# Antibody Fv designs against a Sphingomonadaceae MPN domain protein

An arginine projects from a β-strand in the middle of this site, with hydrophobic and acidic side chains around it. It belongs to the target, an MPN domain-containing protein from Sphingomonadaceae, whose sequence here may be just one domain. None of these binders was made or assayed, so all structures and binding effects are predictions.

Target: MADVETLRVIHIDAAGGVIAVEDYPGNASAVALPLRRVIGDALRLDTRGLILSHNHPGGDPQPSAADRAATSLLARVAAALGIRVHDHLIRGGGRCVSFRQLGLL

Starting Fv: VH: EVQLQESGAELMKPGASVKISCKATGYTITDGKMEWIKQRPGHSLEWIGEINLKLNTIYYNEKVKGKVTFTADASSNTAYMQLSSLTSEDSAVYYCARTNYLDDYWGQGTTLTVSS VL: DIELTQSPATLSVTPGDSVSLSCRASQSIYIILHWYQQKSHESPRLLIKYATTLESGIPSRFSGSGSGTDFTLSINSVETEDFGVYFCQQNIGFQDTFGGGTKLDIK

This is the structural model for those sequences.
């Protein structure tokens, strides 16, 4: 069975507790970071922190240019709303790459 | 209130295939996901993968790709895991579970023994 | 893969002792680390979710701490019902892993 891109968003409250985990389908849109949905959910949940994770079915966990741009935009919008994007992890080929470790957050 | 009921123990020969069922009550399987976990005697828990019926996604552990197939039947509220080309290394207890949405529900485990 | 290394492999204690079990991740998993107890012939039971949150119905002698890569499960005044194997689990992404387990034996 071929894997498809899926985005997991972990919502964290002010106390550092996880308050929700939302999974978003991604197979129809290669770089669909659903900014409006993520932010809308974050505001509804009173989210203070986000952790993003998604997979690359092709097996290369390195962020694409589109991944970097979408993550940067989300982080800027979230920051304006008092929400910290803690990291964005990309999984592929049994490996995991962190935006924060790469200096991209 | 959520219960996960697995099918009974299986004794199989090498090369055969087996299908383990996991019937949910108190929870509609199309609203989320089901995980499968393997445990050989005296060994740690090993995640096999998950099926998310709400999103139509399936993820398998890379180590079991080609060995395992997940399916589900919404009308019976039952998830299935099929193991193919059985070997003695497949002898284990297999759990279905739901753990990723702040919940902790586990089936009772299905013991699979593969011997000639 | 994110590897979880548990130590020690086996810990023998007398009831009433306090103990700490270690779980170390190969890369940061923030607080996305859960602790399970498994007694002989039973399914695992969740004790601690998200590093520090005690699951409903679990005795307060259990506690969790840590973030990032180093995590600890503590049992204050071990009781005879606590023997069994303890596993840590991470599920920050779409490929979960478990630690190798720590067996808690009653001395």
């Amino acid at each position: 069975m071929a894997d498809v891109e899926t985005l997991r968003v972990i919502h964290i409250d002010a106390a550092g507790g996880v308050i929700a985990v939302e999974d978003y389908p991604g197979n129809a849109s290669a770089v669909a970071l659903p900014l409006r949905r993520v932010i809308g959910d974050a505001l509804r949940l009173d989210t203070r922190g986000l952790i993003l994770s998604h997979n690359h079915p092709g097996g290369d966990p390195q962020p694409s240019a589109a991944d970097r741009a979408a993550t940067s935009l989300l982080a800027r919008v979230a920051a304006a709303l008092g929400i910290r994007v803690h990291d964005h992890l990309i999984r592929g080929g049994g490996r995991c790459v962190s935006f924060r470790q790469l200096g991209l957050l | 209130e959520v219960q996960l009921q697995e099918s009974g123990a299986e004794l199989m020969k090498p090369g055969a295939s087996v299908k383990i069922s996991c019937k949910a009550t108190g929870y509609t399987i199309t609203d989320g996901k089901m995980e499968w976990i393997k445990q050989r005697p005296g060994h740690s828990l090993e995640w096999i993968g998950e099926i998310n019926l709400k999103l139509n996604t399936i993820y398998y552990n890379e180590k079991v790709k080609g060995k395992v197939t997940f399916t589900a039947d919404a009308s019976s509220n039952t998830a299935y895991m099929q193991l193919s080309s059985l070997t003695s290394e497949d002898s284990a207890v297999y759990y279905c579970a739901r753990t990723n949405y702040l919940d902790d529900y586990w089936g009772q485990g299905t013991t699979l023994t593969v011997s000639s | 893969d994110i590897e979880l290394t548990q130590s020690p492999a086996t810990l023998s204690v007398t009831p009433g002792d306090s103990v700490s079990l270690s779980c170390r991740a190969s890369q940061s998993i923030y607080i996305i680390l859960h602790w399970y107890q498994q007694k002989s012939h039973e399914s695992p039971r969740l004790l601690i979710k998200y590093a520090t949150t005690l699951e409903s119905g679990i005795p307060s002698r259990f506690s969790g701490s840590g973030s990032g890569t180093d995590f600890t499960l503590s049992i204050n005044s071990v009781e005879t019902e606590d023997f069994g194997v303890y596993f840590c689990q991470q599920n920050i992404g779409f490929q979960d892993t478990f630690g190798g387990g720590t067996k808690l034996d009653i001395k």

Binder residues carry H: for the heavy chain or L: for the light chain, and unprefixed residues belong to the target. Numbering is sequential along each chain. Each design was compared with the parent, meaning the best design up to that point.

## Design 1: L:Asn91→Asp

The L:Asn91→Asp variant was built from the starting Fv and was predicted to be much the stronger binder. This CDR-L3 residue hydrogen-bonded through its backbone to the central arginine, Arg8, both before and after the mutation. A negative charge near Arg8 plausibly helped, although no salt bridge appeared. Elsewhere, H:Tyr101 settled against Ile19 and Ala20. This design became the parent.

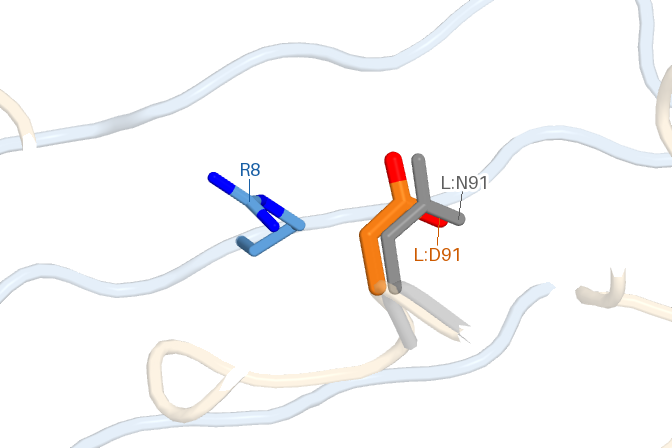
L:Asn91→Asp beside Arg8, with the old side chain in gray, the new one in orange and target residues in blue. Here and below, any dashes link polar atoms that lie close in one sampled model; the text follows the consensus of the predictions, so the two can differ.

## Design 2: H:Lys33→Leu + H:Ile58→Glu

H:Lys33→Leu + H:Ile58→Glu versus the parent: far weaker in the prediction. H:Lys33 in CDR-H1 had placed a positive charge near Arg8, and leucine removed that pairing while only grazing the arginine. In CDR-H2, glutamate lay against Met1 as isoleucine had, but a carboxylate is a poor partner for a greasy side chain. H:Tyr101 also left Ile19 and Ala20 for Asp23. Either mutation could have been responsible, and both were dropped.

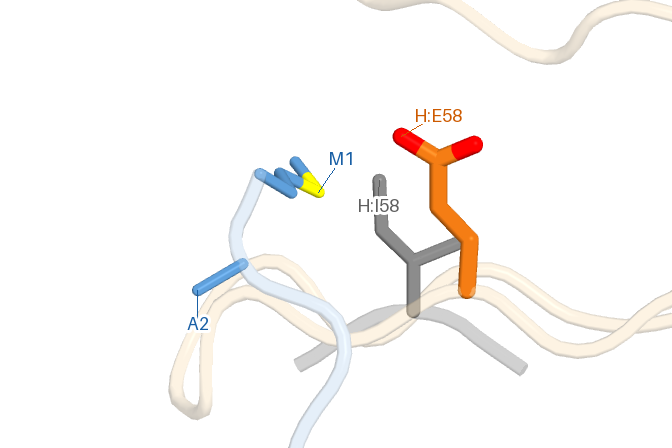
H:Ile58→Glu with target Met1 and Ala2.

## Design 3: L:Tyr30→His + L:Phe94→Leu

Predicted affinity following L:Tyr30→His + L:Phe94→Leu turned out much lower. L:Tyr30 in CDR-L1 had rested against Ile51 and Asp87 and hydrogen-bonded to the latter. The shorter histidine kept both neighbors but lost the bond. L:Phe94 in CDR-L3 had covered Thr6, Arg8 and His54, whereas leucine only brushed Thr6. The Fv shifted on the target, perhaps because two anchors had loosened at once. Their separate effects were unresolved, and the parent stayed.

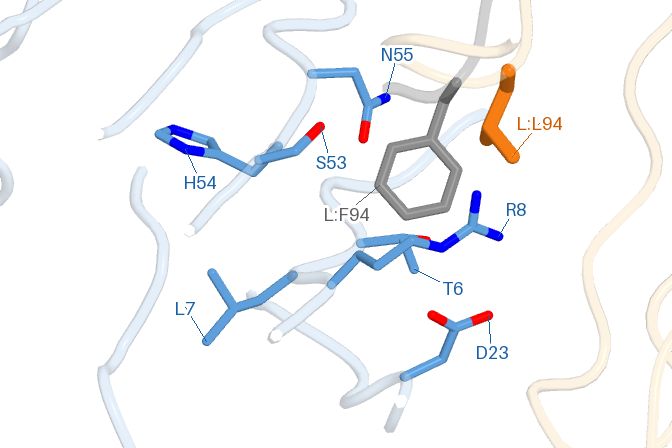
L:Phe94→Leu among target Thr6, Leu7, Arg8, Asp23, Ser53, His54 and Asn55.

## Design 4: H:Tyr59→Trp

The short version for H:Tyr59→Trp: likely much worse binding, according to the model. The CDR-H2 tyrosine had leaned on Asn55. With tryptophan, the Fv could not be placed reliably, so there were no new contacts to interpret. The broad, rigid indole may not have fitted the space, and it was not kept.

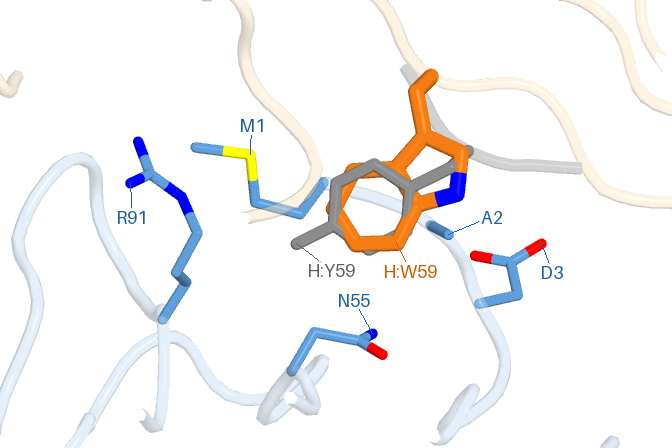
H:Tyr59→Trp near target Met1, Ala2, Asp3, Asn55 and Arg91.

## Design 5: L:Tyr50→Phe

Built from the same parent, the L:Tyr50→Phe variant was predicted to bind far more weakly. Both rings sat against Val18 from CDR-L2, and the only chemical difference was the hydroxyl. The contacts did not explain so large a loss. Tyrosine was retained.

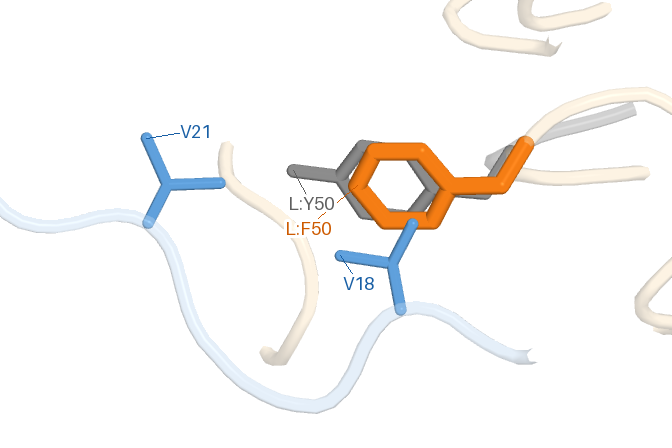
L:Tyr50→Phe beside target Val18 and Val21.

## Design 6: L:Tyr30→Trp

Against the parent, L:Tyr30→Trp was computed to be much weaker. Tyrosine had combined ring contact at Ile51 and Asp87 with a hydrogen bond to Asp87, while the tryptophan variant found no dependable binding position. Taken with the histidine in design 3, this suggested that an aromatic ring alone was insufficient and that the phenol's shape and reach mattered. The mutation was discarded.

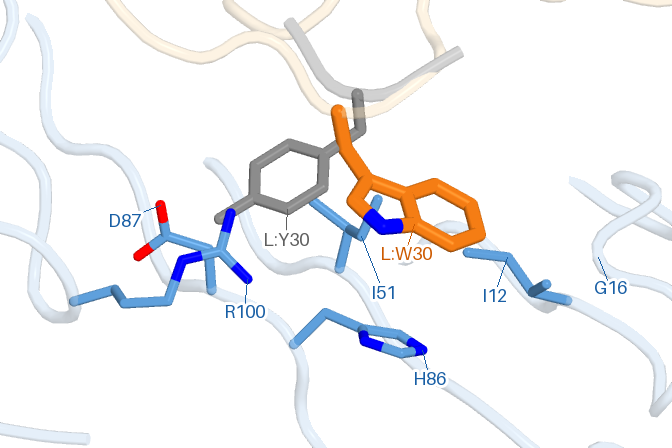
L:Tyr30→Trp with target residues including Ile51, His86 and Asp87.

## Design 7: L:Gly93→Lys + L:Gln95→Ser

Modelled affinity after L:Gly93→Lys + L:Gln95→Ser fell sharply. In the parent's CDR-L3, the backbone of L:Gly93 had hydrogen-bonded to Arg8, and L:Gln95 had lain along Arg91 and hydrogen-bonded to it. The double mutant's placement was uncertain. A lysine near two arginines might have been repelled, but this design could not separate that from the shortening at L:95. Neither mutation was carried forward.

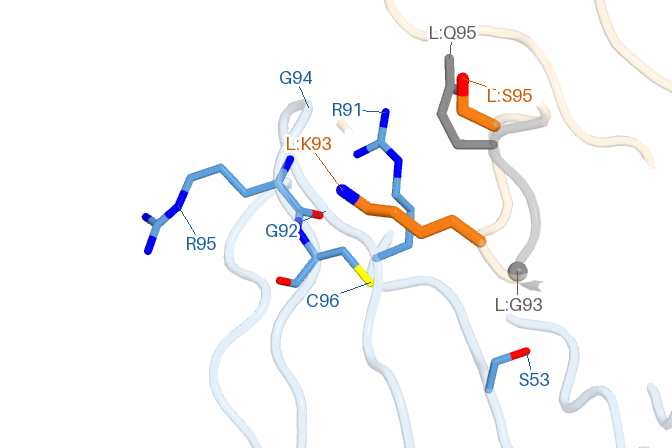
L:Gly93→Lys + L:Gln95→Ser laid onto the parent's pose, near target Ser53, Arg91 and Cys96.

## Design 8: H:Ile51→Phe + H:Tyr101→Thr

In short, H:Ile51→Phe + H:Tyr101→Thr was expected to bind far worse. H:Ile51 in CDR-H2 had made no consistent target contact, while H:Tyr101 in CDR-H3 had spread across Ile19, Ala20 and Val21. No trustworthy complex emerged for the variant. Threonine was probably too small to cover that hydrophobic strand, and phenylalanine may also have distorted its own loop. The parent was unchanged.

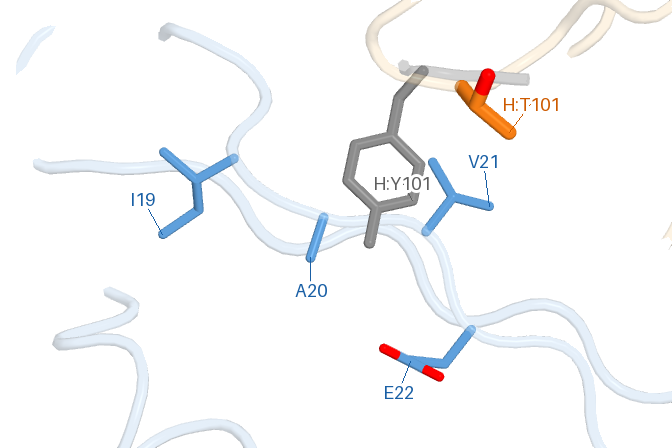
H:Tyr101→Thr against target Ile19, Ala20, Val21 and Glu22.

## Design 9: H:Glu50→Gln

The H:Glu50→Gln variant came from the same parent and was the stronger binder in the prediction. The CDR-H2 glutamate had formed a salt bridge with Arg8 but also sat close to the like charge of Asp23. Glutamine, similar in size but neutral, gave up both interactions and made only slight contact with Arg8. Relief from the repulsion apparently outweighed the lost bridge. This design became the parent.

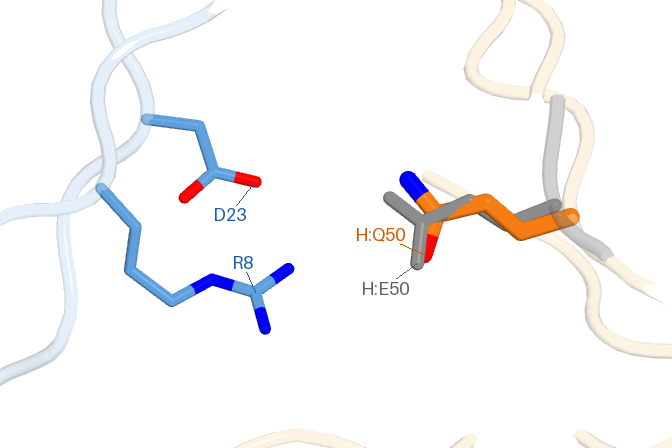
H:Glu50→Gln with target Arg8 and Asp23.

## Design 10: L:Ile32→Val

L:Ile32→Val versus the new parent: about equivalent in predicted binding. The CDR-L1 isoleucine had pressed against Ile10, which the shorter valine hardly reached. H:Tyr59 gained a hydrogen bond to Asn55, while L:Tyr30 lost one to the His86 backbone and L:Asp1 lost contact with Gly94. Close contact with Ile10 seemed dispensable, but with no gain the isoleucine stayed.

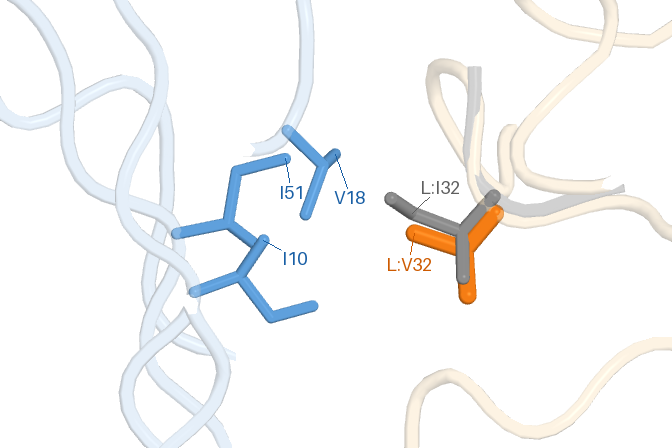
L:Ile32→Val near target Ile10, Val18 and Ile51.

## Design 11: L:Gln95→Ser

Computed affinity following L:Gln95→Ser was essentially unchanged. Glutamine had touched Arg91 and made a backbone hydrogen bond to it, and serine likewise touched and hydrogen-bonded to that arginine. Either neutral polar residue seemed adequate. This pointed to lysine as the likelier problem in design 7, though the parent had since changed. Glutamine was kept.

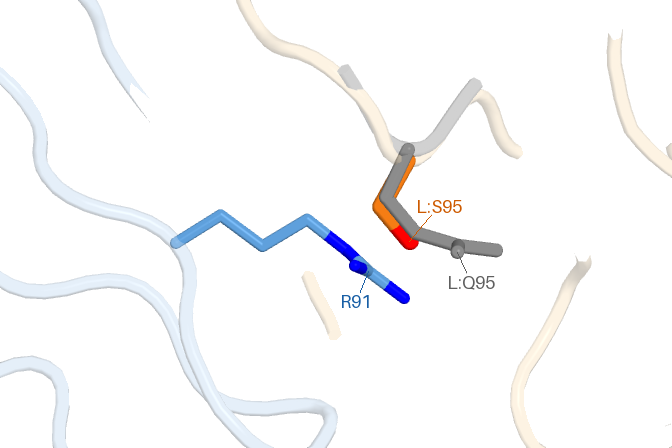
L:Gln95→Ser beside target Arg91.

## Design 12: L:Gly93→Leu

The short version for L:Gly93→Leu: likely no change in modelled binding. The backbone hydrogen bond to Arg8 survived, and the new side chain nestled among Ser53, Leu89, Arg91 and Cys96. Meanwhile L:Ile2 lost Cys96 and L:Tyr30 lost His86, which may have cancelled the gain. Since leucine fitted, the trouble with lysine was more plausibly charge than bulk. The parent kept its glycine.

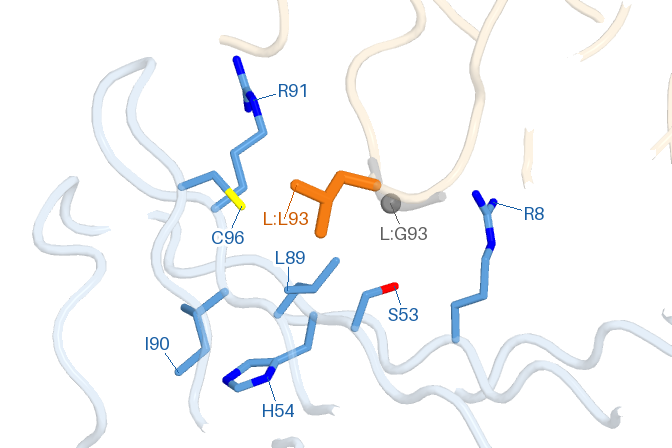
L:Gly93→Leu with target residues including Arg8, Ser53, Leu89, Arg91 and Cys96.

## Design 13: L:Phe94→Lys

Derived from the parent, the L:Phe94→Lys variant was predicted to be by far the weaker binder. Phenylalanine had filled a patch formed by Thr6, Leu7, Arg8, Asp23, His54 and Asn55. Lysine made a salt bridge with Asp23 but brought a positive charge close to Arg8, and the Fv moved, as it had in the design containing leucine here. Both results suggested a need for a broad, uncharged ring. The mutation was rejected.

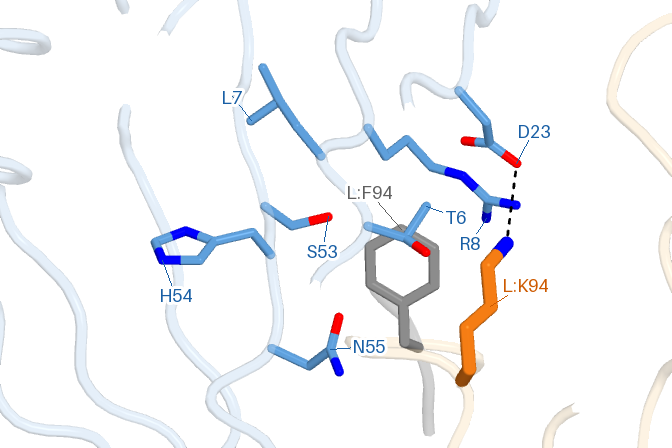
L:Phe94→Lys among target Thr6, Leu7, Arg8, Asp23, Ser53, His54 and Asn55.

## Design 14: H:Ile58→Leu + H:Tyr59→Arg

Compared with the parent, H:Ile58→Leu + H:Tyr59→Arg was stronger in the prediction. Isoleucine had only skimmed Met1, whereas leucine lay against Met1 and Ala2 and formed a backbone-to-backbone hydrogen bond with Ala2. Arginine traded the tyrosine's contacts with Thr6 and Asn55, including a hydrogen bond to Thr6, for a salt bridge with Asp3. Nearby, H:Leu55 picked up Tyr24. CDR-H2 thus appeared to hold the target's N-terminal segment better, though neither mutation could be credited alone. Both entered the new parent.

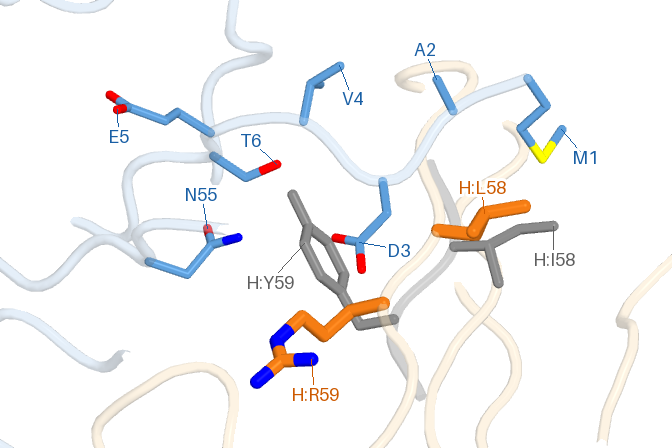
H:Ile58→Leu + H:Tyr59→Arg beside target Met1 through Thr6 and Asn55.

## Design 15: L:Gln27→Val

Predicted affinity following L:Gln27→Val turned out lower. The CDR-L1 glutamine had reached Cys96, but the short, branched valine made no lasting target contact. H:Arg59 gained contact with Asn55 as L:Phe94 lost it, and H:Leu55 slipped off Tyr24. Reach probably mattered more than hydrophobicity here, and glutamine remained.

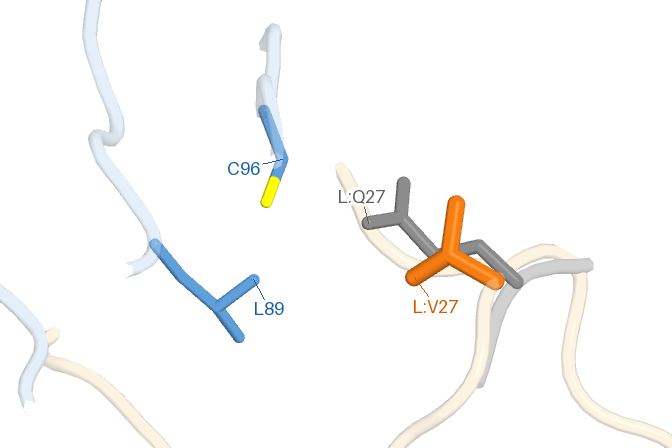
L:Gln27→Val near target Leu89 and Cys96.

## Design 16: H:Tyr101→Ala

In short, H:Tyr101→Ala was likely worse for binding in the model. The ring had covered Ile19, Ala20 and Val21, and alanine made no stable contact. H:Leu58 also lost Ala2 and H:Leu55 lost Tyr24. New interactions with Arg91, a salt bridge from H:Glu62 and a hydrogen bond from L:Gln95, evidently did not compensate. This supported a role for the ring, although the milder loss hinted that H:Ile51→Phe had also contributed in design 8. Tyrosine was kept.

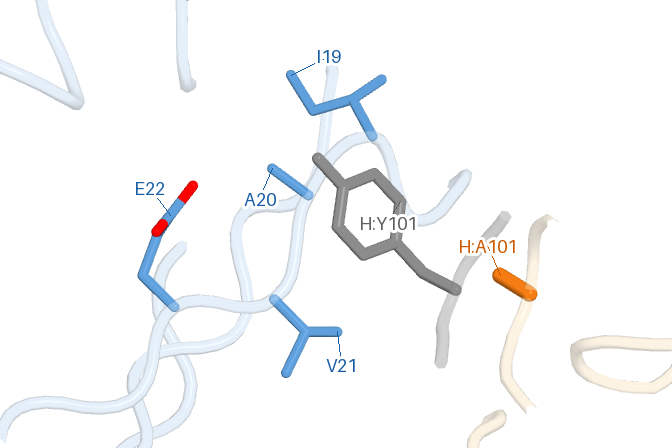
H:Tyr101→Ala against target Ile19, Ala20, Val21 and Glu22.

## The resulting Fv

Design 14 was the best overall, carrying L:Asn91→Asp + H:Glu50→Gln + H:Ile58→Leu + H:Tyr59→Arg. It was predicted to bind far better than the starting Fv, and its interface was modelled with confidence.

Final Fv: VH: EVQLQESGAELMKPGASVKISCKATGYTITDGKMEWIKQRPGHSLEWIGQINLKLNTLRYNEKVKGKVTFTADASSNTAYMQLSSLTSEDSAVYYCARTNYLDDYWGQGTTLTVSS VL: DIELTQSPATLSVTPGDSVSLSCRASQSIYIILHWYQQKSHESPRLLIKYATTLESGIPSRFSGSGSGTDFTLSINSVETEDFGVYFCQQDIGFQDTFGGGTKLDIK

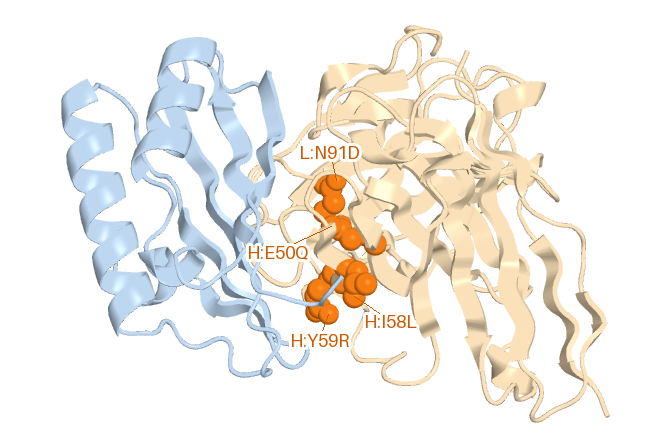
The whole final complex, with the target in pale blue, the binder in pale orange and side chains that differ from the start as orange spheres.

## What the predictions favored at this target

Around Arg8, the predictions favored backbone hydrogen bonds from CDR-L3, aspartate at L:91 and phenylalanine at L:94. With Asp23 so close to Arg8, neutral glutamine suited H:50 better than glutamate. Tyrosines were preferred at L:30 facing Ile51 and Asp87, at L:50 facing Val18, and at H:101 over Ile19 to Val21. At the edges, the models favored a long side chain at L:27 to reach Cys96, and the pairing of H:Leu58 with H:Arg59 against Met1 to Asp3. Valine at L:32, leucine at L:93 and serine at L:95 were tolerated without predicted benefit.

The predictions argued against tryptophan at L:30 or H:59, stripping the hydroxyl from L:Tyr50, and shrinking the contact residues at L:27 or H:101. They also disfavored lysine at L:94 and probably at L:93. At both H:50 and L:94, the charged residue fared worse when its salt bridge came with a like charge nearby.